# Fitting a nanobody to the helices of a mycobacterial phosphatase domain

A surface built from helices poses an awkward chemical problem. Its backbone hydrogen bonds are largely satisfied already, so a binder must work mostly with side chains, covering the nonpolar ones while compensating the polar ones for the water they lose. The site in question, on a phosphotyrosine protein phosphatase I domain-containing protein from Mycobacteriales, mixed small, greasy and charged residues in just this way.

The target sequence was: MRILFVCTGNICRSPTAERLADAHAISGLHTESAGIHAVVGHPIETTAAAVLESMGADSKNFSARRFVPAMAKDADLILTMTLEQRASVLSQAPMALRKTFTLTEAASLVESGARTVPELSAARPRIRVPAADILDPIGGDAEVFKATANAIAGSLSTLLSGLAI

The starting nanobody was: EVQLVESGGGLVQPGGSLRLSCAASGFAFQLHQMSWVRQAPGKGLEWVATIGFLDDSTDYVDSVKGRFTISRDNAKKSLYLQMNSLRAEDTAVYYCAKLYRSRGRIAYRGQGTLVTVSS

Residues are numbered sequentially along each chain, not by an antibody scheme. Every structure and outcome here came from computational prediction, and none was tested at the bench. A script chose the replacements, and each mutant was compared with the current lead, the best design up to that point.

## The CDR3 tyrosine and the CDR1 edge

The first mutant changed binder Tyr100 to Thr. The tyrosine lay against target Glu111, Thr158, Ser161 and Gly162, with a hydrogen bond to Arg115 and a backbone hydrogen bond to Thr158. Predicted binding was far weaker. No reliable placement of the nanobody emerged, perhaps because threonine was too short to span the surface that the ring had covered.

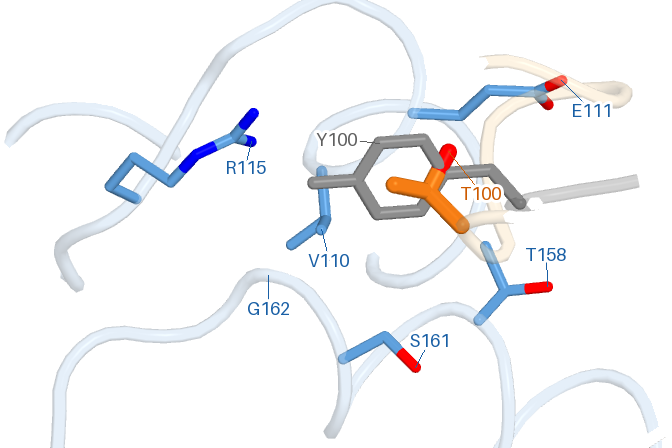
Binder Tyr100 (gray) to Thr (orange), overlaid on the earlier pose, with target residues including Glu111, Arg115 and Thr158 in blue. Only one of the repeated predictions is pictured each time, with dashes for its possible hydrogen bonds; the text goes by what most predictions agree on, which may be fewer bonds.

In CDR1, binder Ala28, which touched target His24, became Ser. This mutant scored about level with the current lead, and alanine stayed. Serine kept the contact and added a hydrogen bond to the backbone of His24, which may only have repaid the cost of taking a hydroxyl out of water.

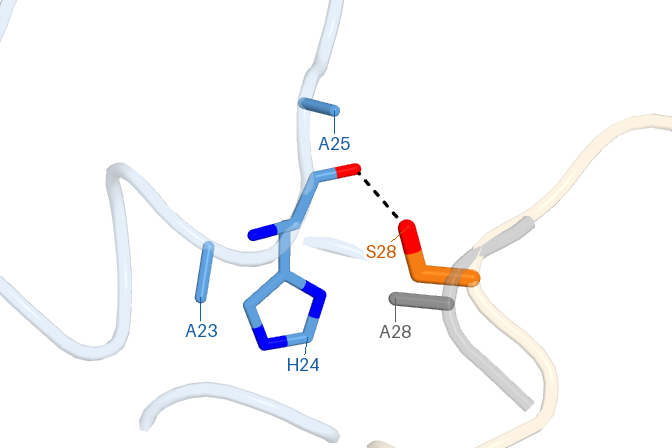
Binder Ala28 to Ser, beside target Ala23, His24 and Ala25.

Nearby, binder Leu31 rested on target Ala23 and His24. Changing Leu31 to Tyr was computed to be highly unfavorable. The complex had no well-defined arrangement, and a plausible reading is that the long, rigid ring did not fit where leucine had.

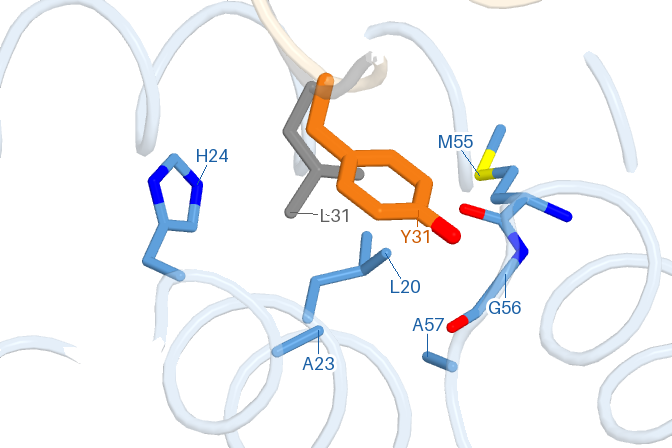
Binder Leu31 to Tyr, overlaid on the earlier pose near target Leu20, Ala23, His24 and Met55.

Back in CDR3, binder Tyr100 to Lys put a flexible cation in place of the ring that met target Glu111. The mutant scored far below the current lead and could not be placed with confidence. Any attraction to the glutamate apparently failed to make up for the ring, and target Arg115 may have repelled the new charge.

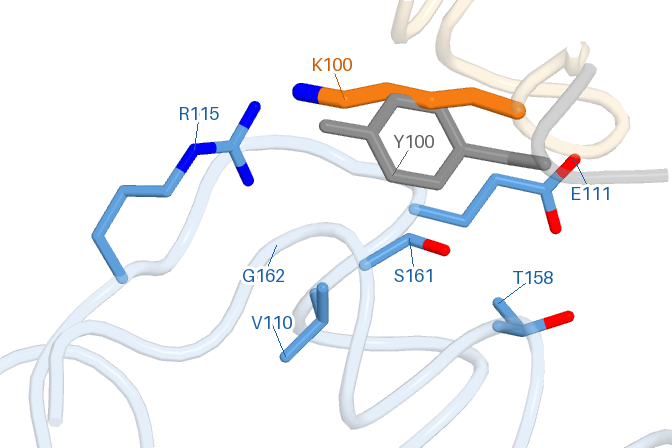
Binder Tyr100 to Lys, overlaid on the earlier pose near target Glu111, Arg115 and Thr158.

Binder Tyr100 to Asn exchanged the same ring, and its hydrogen bond to target Arg115, for a short amide. Predicted binding was much weaker, with no dependable pose. The ability to form hydrogen bonds did not seem sufficient here.

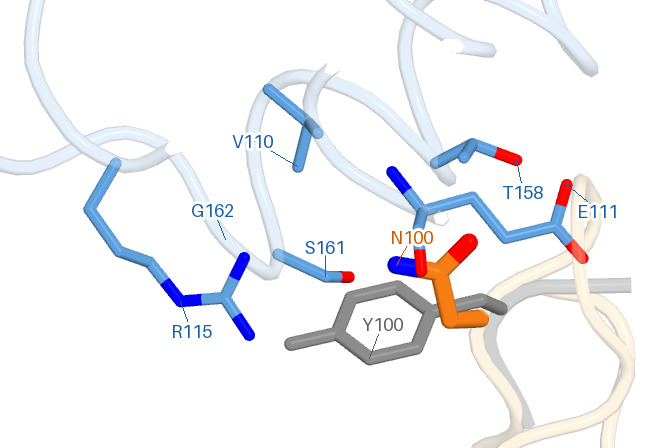
Binder Tyr100 to Asn, overlaid on the earlier pose near target Arg115, Thr158 and Ser161.

Binder Tyr100 to Gln offered a longer amide where the tyrosine had reached from target Glu111 to Gly162. This was computed to be very unfavorable, and the binding geometry was again uncertain. Since extra length did not help, the missing feature was probably the broad aromatic face.

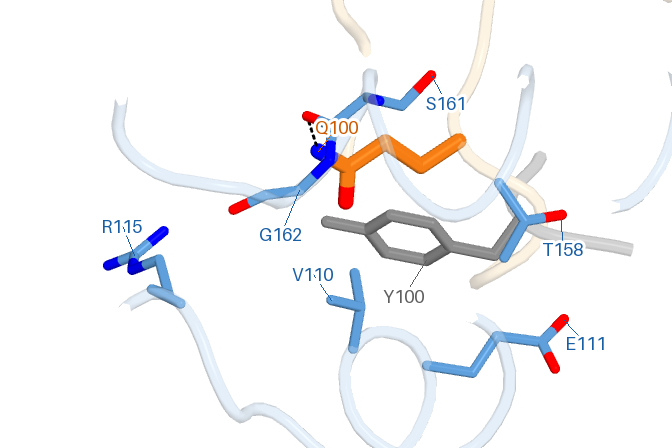
Binder Tyr100 to Gln, with target Glu111, Thr158, Ser161 and Gly162.

The next replacement, binder Gln33 to Lys, involved a CDR1 residue with no consistent target contact. The mutant scored below the current lead and had no convincing pose. Direct contacts did not explain the loss.

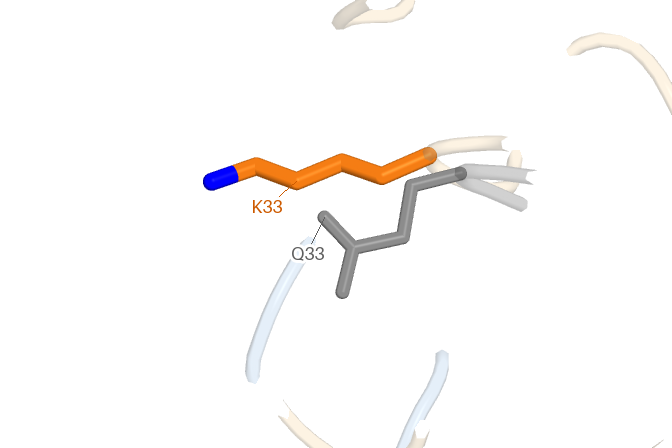
Binder Gln33 to Lys, with no target residue near enough to be drawn.

Binder Ala28 to His put a ring where a methyl group had met target His24. Predicted binding was far weaker, and the nanobody's position was unresolved. Given that serine had been tolerated, this position seemed to have room only for a small side chain.

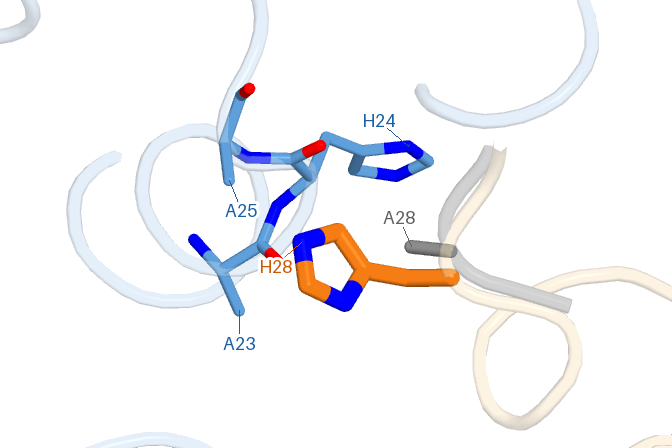
Binder Ala28 to His, beside target Ala23, His24 and Ala25.

## The CDR2 flank and the patch around target Ala23

In CDR2, binder Asp56, which had no lasting contact with the target, became Gln. The replacement was computed to be favorable, and this mutant became the current lead. Glutamine made no lasting contact either, so the contacts left the gain unexplained. Removing a negative charge may have altered the loop's conformation or its electrostatics.

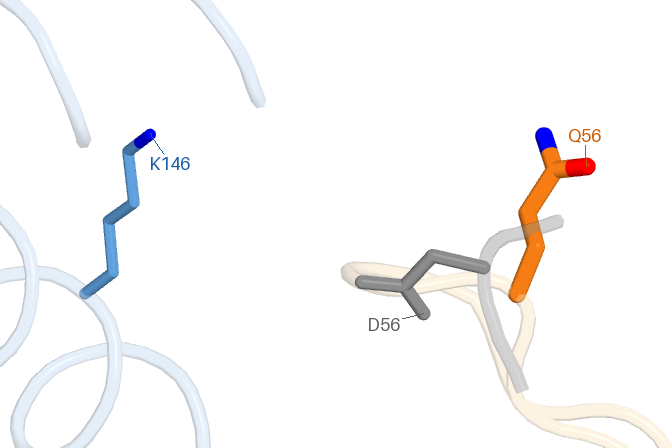
Binder Asp56 to Gln, with target Lys146.

With Gln56 carried forward, binder Leu31 to Asp replaced the hydrocarbon lying on target Ala23 and His24 with a carboxylate. The mutant scored far below the current lead and gave no trustworthy pose. Aspartate probably sacrificed nonpolar packing while introducing a charge that was costly to bury.

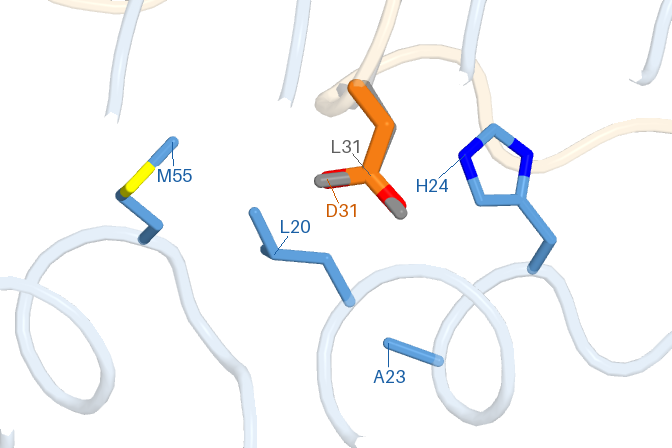
Binder Leu31 to Asp, overlaid on the earlier pose near target Leu20, Ala23, His24 and Met55.

## CDR2 against target Ala153

Binder Phe53 sat against target Ala153. On changing Phe53 to Ile, predicted binding was stronger, and Ile53 joined Gln56 in the current lead. Isoleucine still touched Ala153, while its neighbor, binder Leu54, gained packing against target Lys146 and a backbone hydrogen bond to target Asn150. Across the interface, target Arg115 lost its hydrogen bond with binder Tyr100 but was also no longer close to the like charge of binder Arg105. The smaller side chain may have let the whole nanobody settle more comfortably.

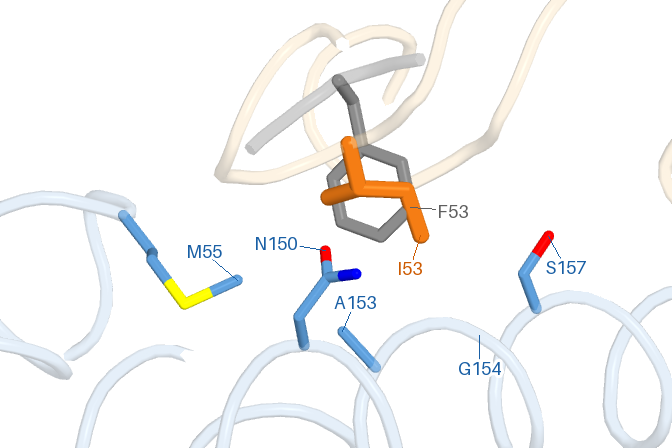
Binder Phe53 to Ile, with target Met55, Asn150, Ala153 and Ser157.

Binder Ile53 to Leu then moved the branch point of the side chain on target Ala153 without changing its size. This was computed to be unfavorable. Leucine kept that contact, but binder Leu54 lost its backbone hydrogen bond to target Asn150, and target Arg115 was again bonded to binder Tyr100 and close to binder Arg105. Leucine, like phenylalanine, branches farther from the backbone than isoleucine does, so the partial reversal suggested that shape mattered more than size alone.

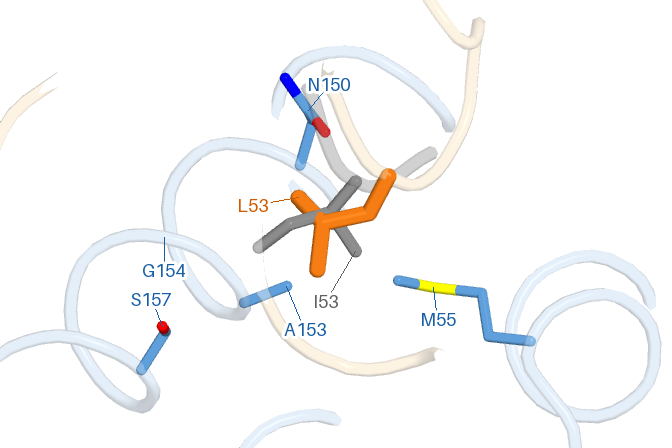
Binder Ile53 to Leu, with target Asn150, Ala153 and Gly154.

## The contacts at target Glu111 and His24

Binder Arg101 leaned on target Glu111 and formed a salt bridge with it. Changing Arg101 to Lys left predicted binding essentially unchanged, and arginine was retained. Lysine touched Glu111 without the salt bridge, which implied that this ion pair contributed little, as is common where water competes for both charges.

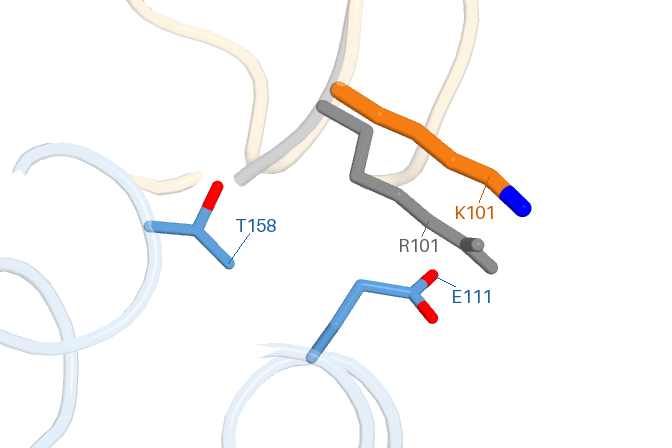
Binder Arg101 to Lys, with target Glu111 and Thr158.

Binder Leu31 to Tyr, at the contact with target Ala23 and His24, was now tried alongside Ile53 and Gln56. It scored far below the current lead, once more without a settled pose. The changes in CDR2 had apparently made no extra room for the ring.

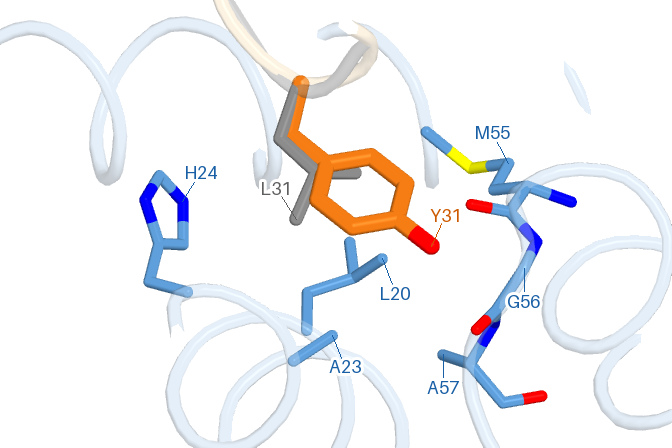
Binder Leu31 to Tyr, overlaid on the earlier pose near target Ala23, His24, Met55 and Gly56.

## CDR2 and CDR3 along the target's C-terminal helix

Binder Leu54 nestled against target Met55, Lys146 and Asn150, with a backbone hydrogen bond to Asn150. Leu54 to Asp was computed to be strongly unfavorable, and no clear binding mode remained. Methionine and the hydrocarbon stem of lysine likely suited a nonpolar partner, despite the positive charge at the lysine's tip.

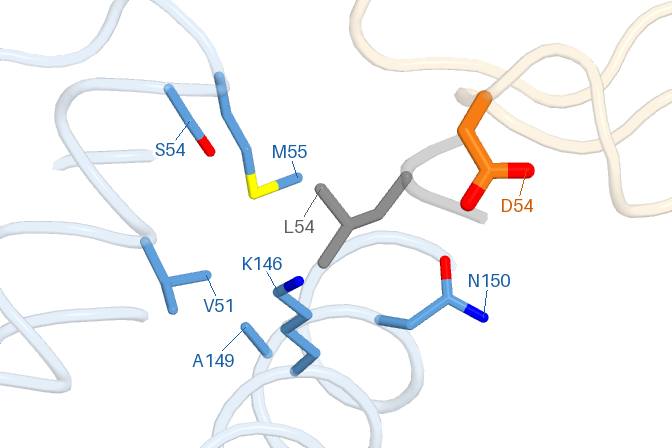
Binder Leu54 to Asp, overlaid on the earlier pose near target Met55, Lys146 and Asn150.

Binder Tyr100 to Val placed a small hydrophobic group where the ring covered target Glu111, Thr158, Ser161 and Gly162. Predicted binding was far weaker. Valine touched only Glu111, and the backbone hydrogen bond to Thr158 was gone. Together with the polar replacements, this pointed to a need for the ring's size and flat shape.

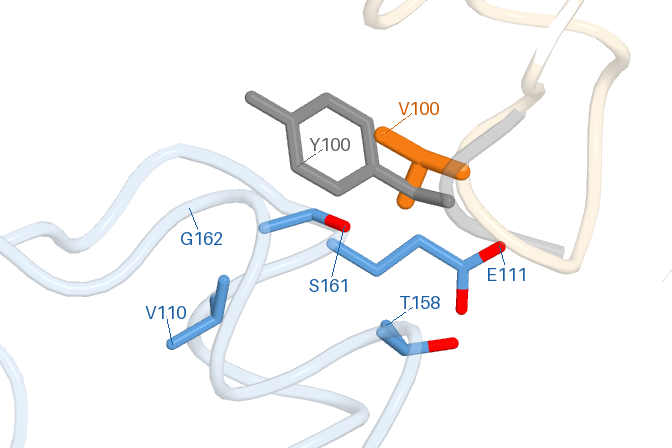
Binder Tyr100 to Val, with target Glu111, Thr158, Ser161 and Gly162.

Binder Ile53, lying on target Ala153, was changed to Pro. The mutant scored far below the current lead, and its placement was unreliable. Proline restricts the backbone and lacks an amide hydrogen, so it may have distorted the loop that presented binder Leu54.

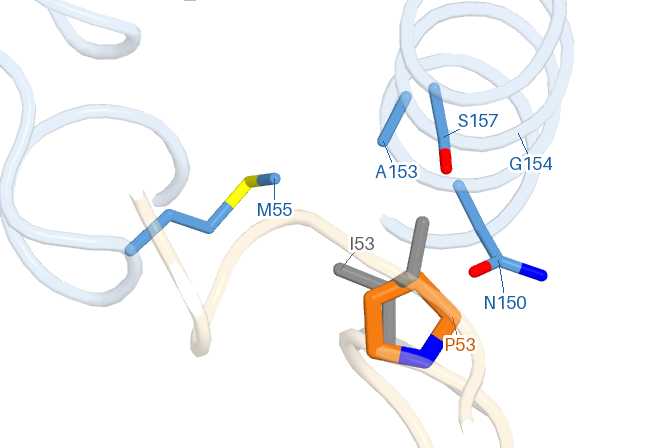
Binder Ile53 to Pro, with target Asn150, Ala153 and Ser157.

Binder Leu54 to Phe enlarged the side chain that met target Met55, Lys146 and Asn150. Predicted binding was weaker. The ring kept Met55 and reached target Ala153 but gave up Lys146 and Asn150, including the backbone hydrogen bond. Hydrogen bonds appeared from binder Tyr100 to target Arg115 and from binder Arg101 to target Ser108, yet they seemingly could not offset a poorer fit in CDR2.

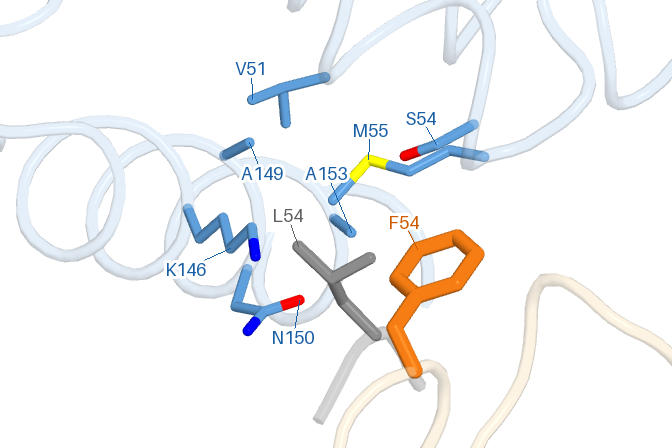
Binder Leu54 to Phe, with target Met55, Lys146, Asn150 and Ala153.

## The interface as a whole

The best design combined Phe53 to Ile with Asp56 to Gln. It scored far above the starting nanobody, although its interface was predicted with only moderate confidence.

Its sequence was: EVQLVESGGGLVQPGGSLRLSCAASGFAFQLHQMSWVRQAPGKGLEWVATIGILDQSTDYVDSVKGRFTISRDNAKKSLYLQMNSLRAEDTAVYYCAKLYRSRGRIAYRGQGTLVTVSS

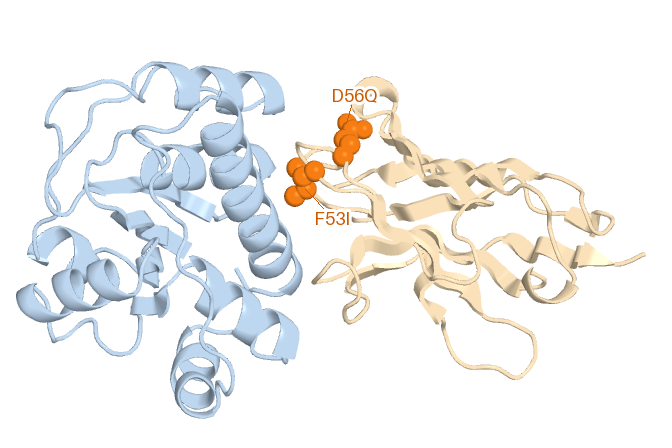
The final complex, with the target pale blue, the binder pale orange and the replaced side chains, Ile53 and Gln56, as orange spheres.

The predictions favored a binder anchored by well-fitted packing from all three loops. In CDR3, that meant the aromatic Tyr100, bridging target Glu111 and the helix from Thr158 to Gly162, while either arginine or lysine served at binder position 101. In CDR1, it meant the aliphatic Leu31 on target Ala23 and His24, with a small residue at binder position 28. In CDR2, it meant the beta-branched Ile53 on target Ala153, with binder Leu54 against target Met55, Lys146 and Asn150. Glutamine was preferred over the charged alternative at binder positions 33 and 56, for reasons the contacts did not reveal. Binder His32, Lys98 and Arg105 also formed hydrogen bonds to the target, but were never varied.

The predictions argued against small or nonaromatic residues at binder position 100, bulky rings at 28, 31 or 54, carboxylates in place of either leucine, and proline at 53. On this surface, modelled binding depended more on side-chain shape than on an extra hydrogen bond or salt bridge.